Minibinder design against a DUF4364 domain-containing protein

The target is a DUF4364 domain-containing protein from the TACK group of archaea, and the sequence used may be a single domain of it.

Target sequence: MIKKRTYLDIIAEILSAASVNEGVKKTHIMYRVNLSYNQLHYYLNFLTELNLLETVELSKSKVYKITSKGKEFLKEYEKIGKILTKSST

The starting design, a 93-residue minibinder: EEEEEEEEELLEEIERLLREFIRLMREVIRHFRRAYPLLEDPMAKIANGGRTNREDAIEAMDLIIEAMREIRRLLEILLRIRELVRKLEEREQ

Predicted structure:
């Protein structure tokens, strides 16, 4: 059975993609996380509003970077995931 | 005799863990109850052209992260209870 991603799985993937020091462009996030344009705009707006993600303006582009709060969220998500993986053995 | 004493200790540990599980569930519910209105208001206000409440959104995320920490502990408690029940079953055959 193919497992559907939850909203939290998608959020974690976006935050992980944005965990590079220089940030990432939104098109990189779209392809890496496999999102539609509508999903991309929804999640980027949502995560920025919640202060899990921030924008950094470059000369001709905008990049997205994980915040310290986003790192806290991702850390707790990963801890929960480790527990769930342990329960399957 | 030692087997009966060990079984009693396992049962007492399970009871303690169940009480902690219930306490943590109440905390998770409390954090979500506080977080929900904070998230709904900012999104509705933005959609309707009202004031943004970024501080409310940030507070809601803090509450959600605390709830996630409590959920993690709930899952750890369930795994521990499963282990203790397995030990009891092995002794009873």
């Amino acid at each position: 059975m193919i497992k559907k991603r939850t909203y939290l799985d998608i959020i974690a993937e976006i935050l992980s993609a944005a965990s590079v020091n220089e940030g990432v462009k939104k098109t990189h996030i779209m392809y890496r996380v496999n999102l539609s344009y509508n999903q991309l705009h929804y999640y980027l707006n949502f995560l920025t509003e919640l202060n899990l993600l921030e924008t950094v303006e470059l000369s001709k582009s905008k990049v997205y970077k994980i915040t310290s709060k986003g790192k806290e969220f991702l850390k707790e998500y990963e801890k929960i995931g480790k527990i769930l993986t342990k329960s399957s053995t | 005799e030692e087997e009966e004493e060990e079984e009693e200790e396992l049962l007492e540990e399970i009871e303690r863990l169940l009480r902690e599980f219930i306490r943590l569930m109440r905390e998770v519910i409390r954090h979500f109850r506080r977080a929900y209105p904070l998230l709904e208001d900012p999104m509705a206000k933005i959609a309707n052209g009202g004031r943004t409440n970024r501080e409310d959104a940030i507070e809601a995320m803090d509450l959600i992260i605390e709830a996630m920490r409590e959920i993690r502990r709930l899952l750890e408690i369930l795994l521990r209870i499963r282990e203790l029940v397995r030990k009891l079953e092995e002794r009873e055959q």

The site on the target is mostly helical. One stretch runs from Tyr42 to Leu50 and continues into a loop at Asn51 and Leu52. Another runs from Lys69 to Ser87, mixing charged side chains with hydrophobic ones such as Phe73, Ile80 and Ile83.

All structures and binding effects described here are inferred by computation, not observed in experiments. Each round makes one or two replacements in the binder and is compared with the reference, the best design up to that point.

Round 1. R54Y and R69Q replace two arginines in the binder's second helix. Arg54 hydrogen-bonds to the backbone of target Thr48, and Arg69 forms salt bridges with target Glu72 and Glu76. The predicted effect is negative, and the starting design remains the reference. The variant cannot be placed reliably on the target. Neutral glutamine cannot form salt bridges, a plausible cost, but the tyrosine may share the blame.

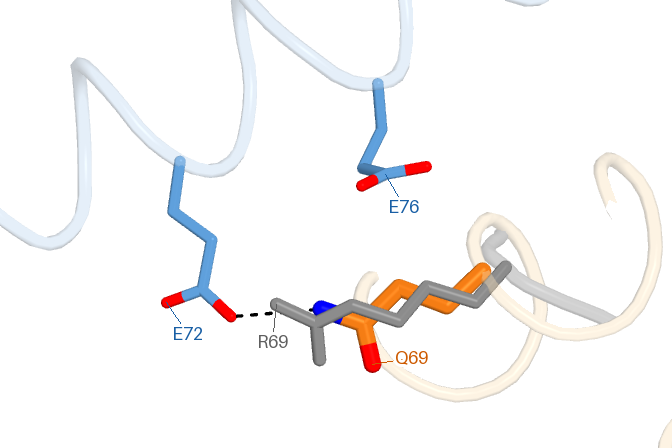
R69Q beside target Glu72 and Glu76, with the old side chain in gray, the new one in orange and target residues in blue. Dashes in these pictures mark polar contacts in a single prediction; the text counts only contacts that most of the models share.

Round 2. I65F and L75P alter the same helix, where Ile65 rests against target Lys69, Glu72 and Phe73, and Leu75 against target Ile83 and Leu84. A large predicted loss follows, with no dependable bound structure, and both are dropped. Proline lacks the backbone amide hydrogen that a helix needs, and phenylalanine may be too bulky here; either could be responsible.

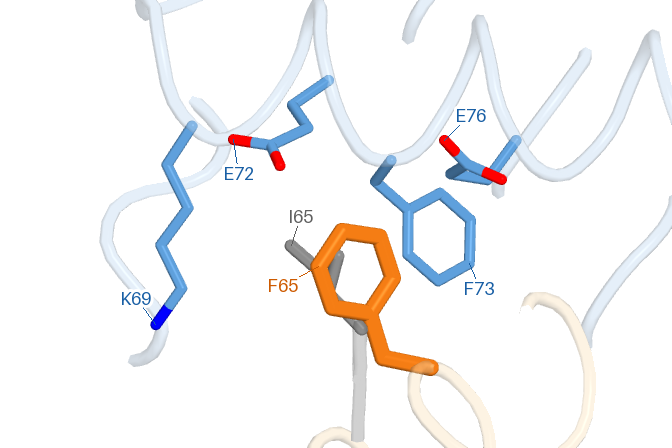
I65F with target Lys69, Glu72, Phe73 and Glu76.

Round 3. I58T changes an isoleucine that lies against Asn51 in the target's loop. The replacement is computed to be favorable, and this design becomes the reference. Thr58 hydrogen-bonds to Asn51. Threonine keeps the branched shape while adding a hydroxyl, which probably suits a polar neighbor better than hydrocarbon does.

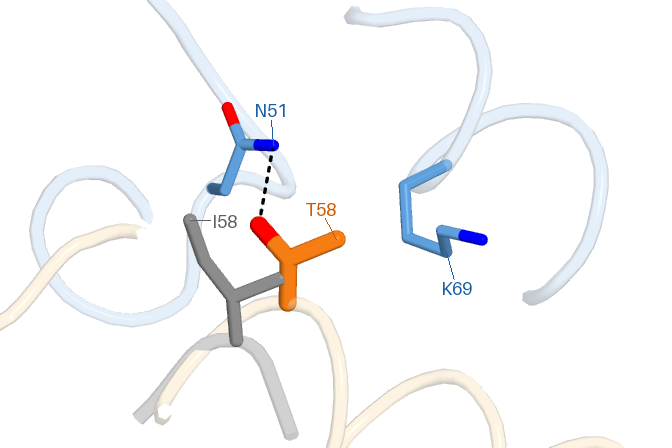
I58T with target Asn51 and Lys69.

Round 4. L39S and L75M involve both binder helices. Leu39, in the first, only grazes target Leu50, while Leu75 contacts target Ile83 and Leu84. The pair is predicted to be very harmful and is discarded. The model leaves the binding mode uncertain. Serine gives up hydrophobic bulk that may support the binder's fold, and flexible methionine may fit less snugly than leucine.

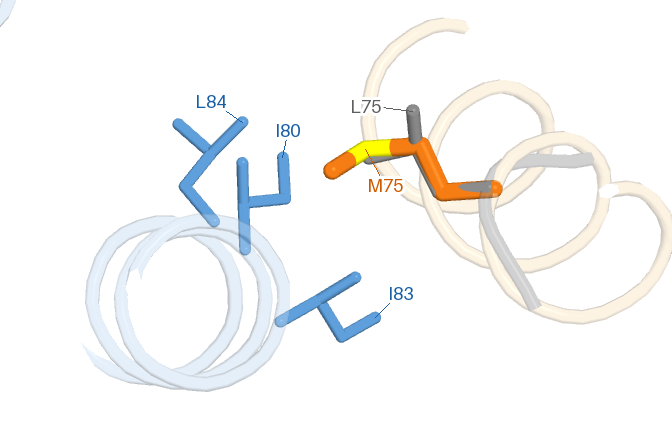
L75M with target Ile80, Ile83 and Leu84.

Round 5. M68Y and L79S act on the second helix. Met68 nestles among target Phe73, Glu76, Tyr77 and Ile80, and Leu79 touches target Ser87. The predicted effect is strongly negative, so the reference stands. No trustworthy complex emerges. A rigid ring may crowd the space that methionine fills, or serine may remove useful packing and weaken the helix.

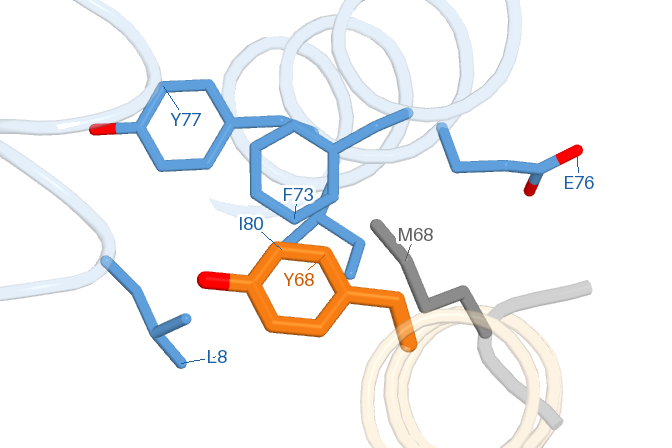
M68Y with target Leu8, Phe73, Glu76, Tyr77 and Ile80.

Round 6. T52D and R54A change the binder's loop and the start of its second helix. Thr52 contacts and hydrogen-bonds to target Glu49, and Arg54 now does the same with target Asn51. Together they give a predicted loss and are not kept. Neither new residue holds a lasting contact. Aspartate brings negative charge near Glu49 just as alanine removes a positive one, which may make this region less welcoming to the target.

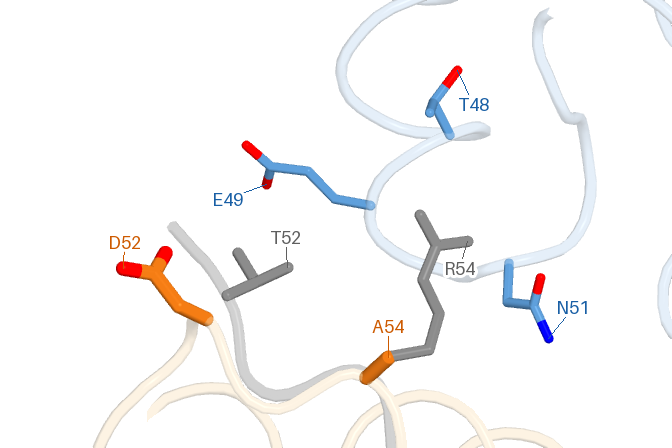
R54A and T52D with target Thr48, Glu49 and Asn51.

Round 7. I65E and R82Q replace Ile65, which lies against target Lys69, Glu72 and Phe73, and Arg82, which hydrogen-bonds to the backbone of target Ser87. The combination is computed to be highly unfavorable and is set aside. It yields no credible binding mode. Burying a carboxylate near Phe73 and Glu72 is likely to be costly, although the effect of Gln82 cannot be separated out.

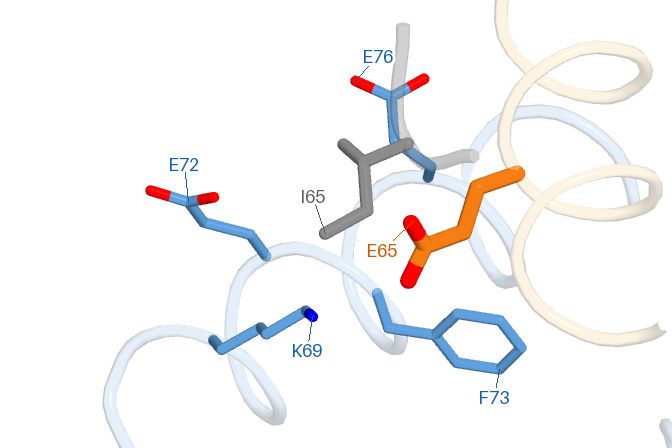
I65E with target Lys69, Glu72, Phe73 and Glu76.

Round 8. A57L enlarges a second-helix residue that sits against target Leu50. The result is a predicted loss, and alanine stays. Leu57 touches target Glu49 as well as Leu50, so wider contact does not ensure a better design. The space may simply be too tight for leucine.

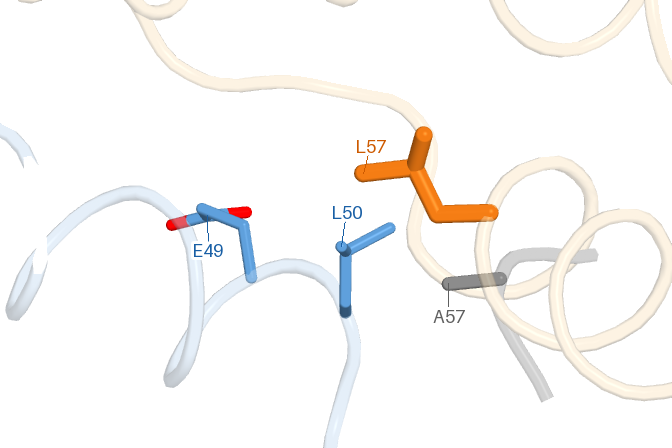
A57L with target Glu49 and Leu50.

Round 9. L39V and M43L modify the first helix, where Leu39 brushes target Leu50 and Met43 leans on target Phe46. The pair is predicted to be harmless but no improvement, leaving the reference unchanged. Val39 makes fuller contact with Leu50, while Leu43 has no consistent partner on the target. The effects may cancel, or both may be small.

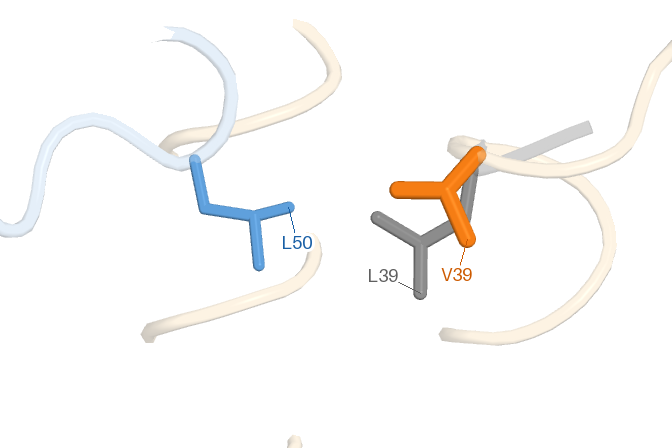
L39V with target Leu50.

Round 10. T52S removes a methyl group from the loop threonine that touches and hydrogen-bonds to target Glu49. The predicted effect is neutral, and the replacement is not adopted. Ser52 has no persistent target contact, which suggests that the threonine's hydrogen bond contributes little. Its loss alone is therefore unlikely to explain round 6.

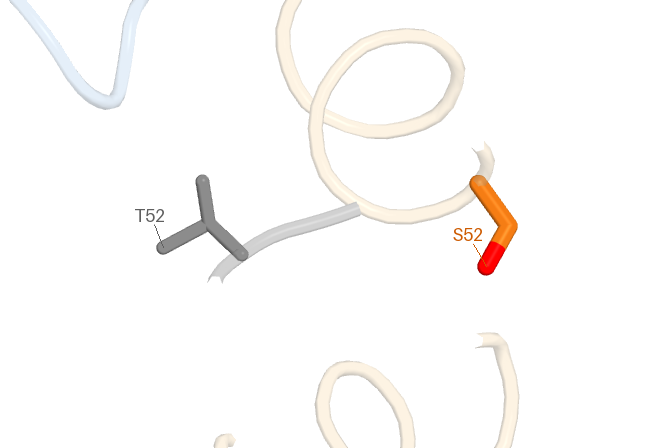
T52S, with the old binder superimposed on the new pose and no target residue near enough to draw.

Round 11. M61L replaces a second-helix methionine in contact with target Leu50, Leu52, Lys69 and Phe73. This is computed to be unfavorable and is not carried forward. Leu61 keeps Leu52 and Lys69 but loses Leu50 and Phe73, and the distant hydrogen bond from binder Arg82 to target Ser87 also disappears. Leucine's forked end may fit poorly here and shift the helix.

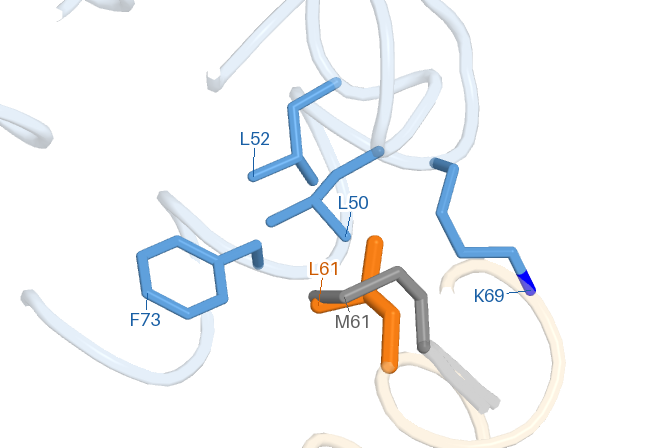
M61L with target Leu50, Leu52, Lys69 and Phe73.

Round 12. T52V and R72T come together. Thr52 engages target Glu49 as before, while Arg72 forms a salt bridge with target Glu76 and lies against target Ile83 and the like-charged Lys79. A predicted gain makes this the new reference. Val52 still rests on Glu49 and hydrogen-bonds to it through the backbone, Thr72 keeps only the Ile83 contact, and binder Arg51 gains a salt bridge to Glu49. Relief of repulsion from Lys79 may outweigh the lost bridge, or the loop may be better seated.

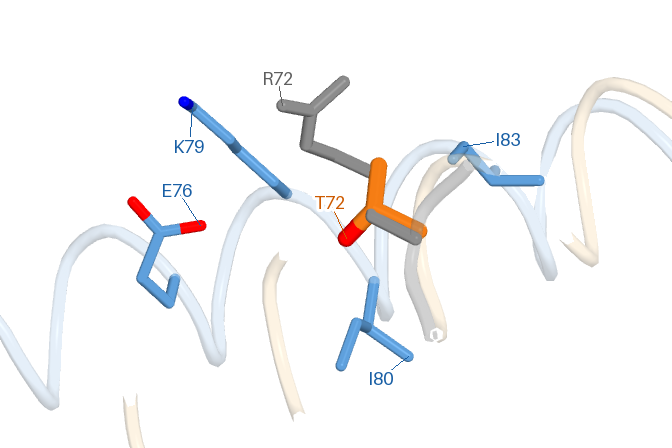
R72T with target Glu76, Lys79, Ile80 and Ile83.

Round 13. R54K and E76M replace binder Arg54, now resting on target Asn51, and binder Glu76, which contacts target Ile83. There is little predicted change, and neither is retained. Lys54 only skims target Thr48 and Glu49, Met76 hardly reaches Ile83, and the salt bridge from binder Arg51 to Glu49 is lost. These peripheral contacts appear to carry little weight.

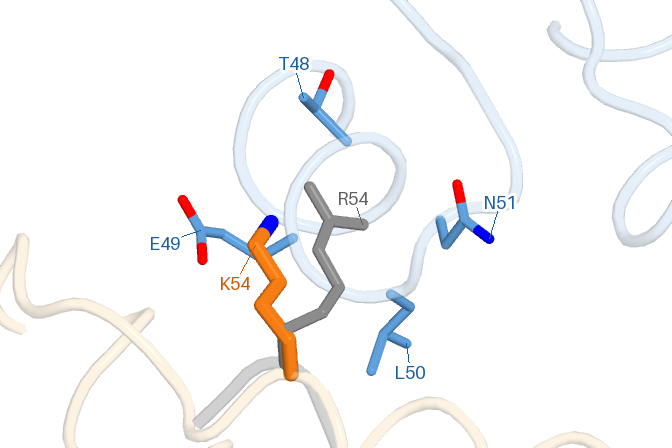
R54K with target Thr48, Glu49, Leu50 and Asn51.

Round 14. F21Y changes a first-helix residue with no regular target contact, and M61V shortens the methionine now touching target Leu50, Leu52 and Phe73. The predicted effect is positive, and both enter the reference. Tyr21 stays out of the interface, while Val61 contacts Leu50, Leu52 and Lys69. Unlike leucine in round 11, compact valine preserves the Leu50 contact, which may matter more than reaching Phe73. An indirect contribution from Tyr21 remains possible.

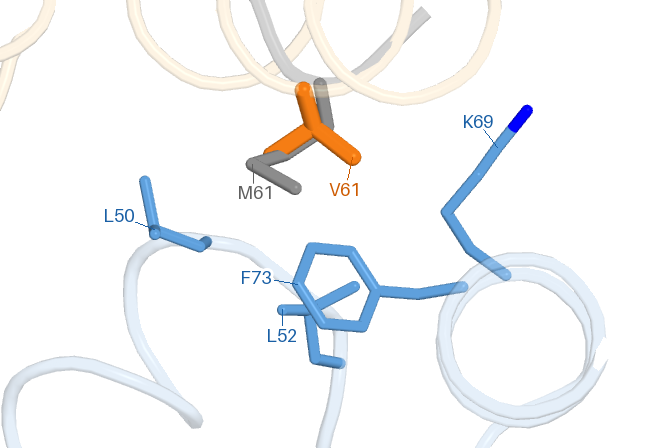
M61V with target Leu50, Leu52, Lys69 and Phe73.

Round 15. P42V and I46M both lie in the binder's first helix. Pro42 has no stable target contact, and Ile46 touches target Asn45, Phe46 and Glu49. The pair is predicted to be helpful, and the reference takes on both. Val42 meets target Phe46 and Leu50, and Met46 keeps the isoleucine's partners while extending to target Tyr42. Broader hydrophobic coverage is a likely reason, and removing proline may also steady the helix, though the two replacements are not tested separately.

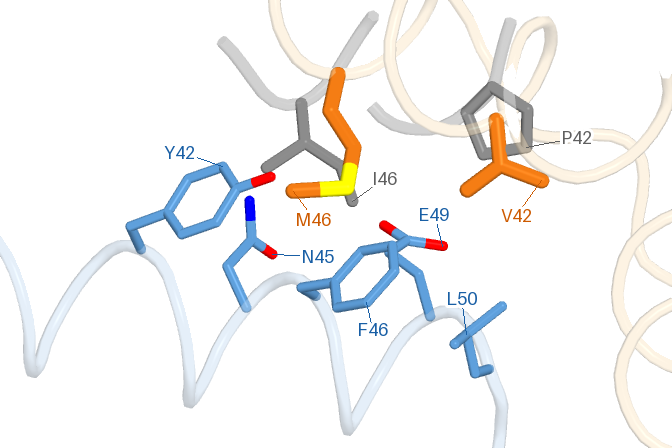
I46M and P42V with target Tyr42, Asn45, Phe46, Glu49 and Leu50.

Round 16. M68L revisits the methionine among target Phe73, Glu76, Tyr77 and Ile80. It is computed to be roughly neutral, so methionine remains. Leu68 loses Tyr77 but holds the other contacts, suggesting that an aliphatic side chain of about this size is enough.

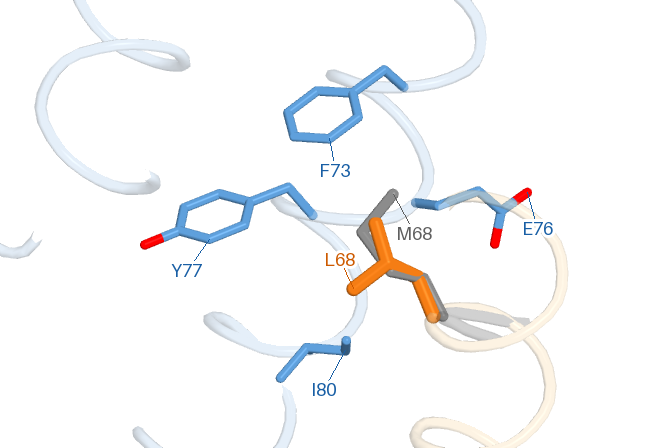
M68L with target Phe73, Glu76, Tyr77 and Ile80.

Round 17. A47G trims a first-helix alanine that has no sustained contact with the target. Neither a gain nor a loss is predicted, and the reference holds. Gly47 also stays clear of the target, and glycine's usual cost to a helix is not evident.

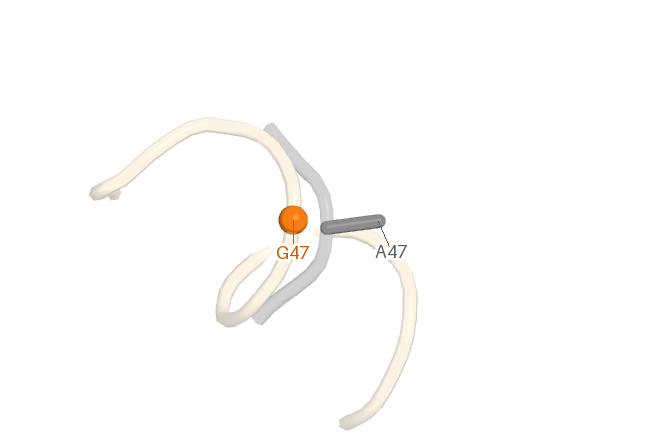
A47G, with no target residue close enough to show.

Round 18. L11I swaps a first-helix leucine outside the interface for its isomer. The replacement is predicted to make essentially no difference and is left out. Ile11 likewise has no steady target partner. Binder Arg54 loses a hydrogen bond that it now makes to the backbone of target Glu49, apparently at little cost.

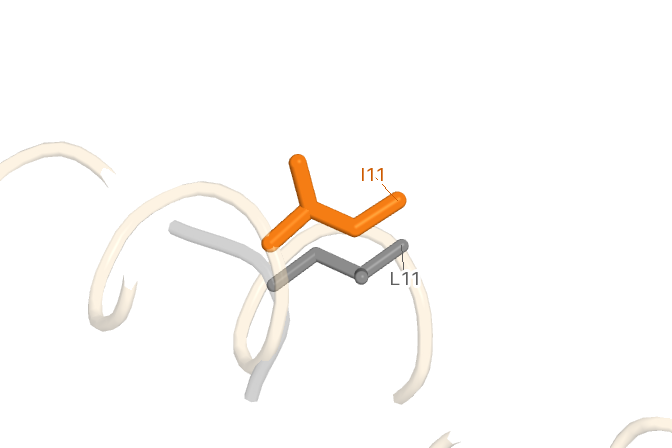
L11I, with no target residue within drawing range.

The best design overall is the reference from round 15, carrying F21Y, P42V, I46M, T52V, I58T, M61V and R72T. It shows a large predicted gain over the start, and its interface is modelled with confidence.

Final sequence: EEEEEEEEELLEEIERLLREYIRLMREVIRHFRRAYPLLEDVMAKMANGGRVNREDATEAVDLIIEAMREITRLLEILLRIRELVRKLEEREQ

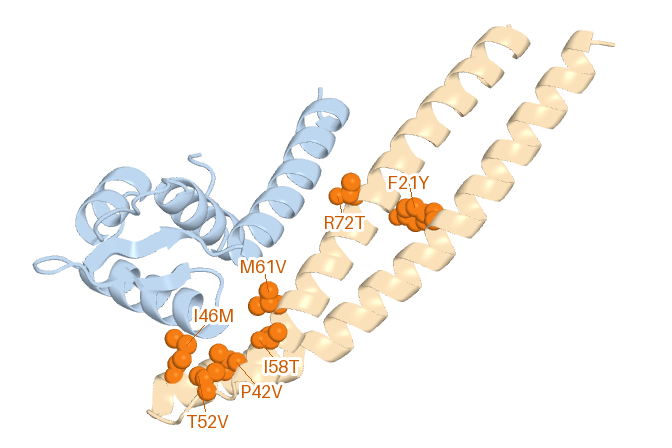
The whole final complex, with the target in pale blue, the binder in pale orange and side chains that differ from the start as orange spheres.

For this target, the predictions favor a hydrophobic binder face with complementary charges alongside. Around target Phe46 and Leu50, binder Leu39, Val42, Met43 and Met46 provide nonpolar cover, with a small Ala57 and a compact Val61 beside Leu50. Binder Ile65, methionine or leucine at 68, Ile71, Leu75 and Leu79 continue this aliphatic surface across target Phe73, Ile80, Ile83 and Leu84. Binder Asp62 pairs with target Lys69, and binder Arg69 with target Glu72 and Glu76, though neither is tested alone.

At the edges, the predictions favor threonine over isoleucine at binder position 58, even though its hydrogen bond to target Asn51 does not persist in the final model. Valine at 52 and an uncharged threonine at 72 are favored as a pair.

The clearest things to avoid are leucine at binder positions 57 and 61, each a predicted loss on its own. Paired replacements also argue, less directly, against an aromatic ring at 54, 65 or 68, an acid at 52 or 65, serine at 39 or 79, proline or methionine at 75, and removing the positive charge at 54 or 69.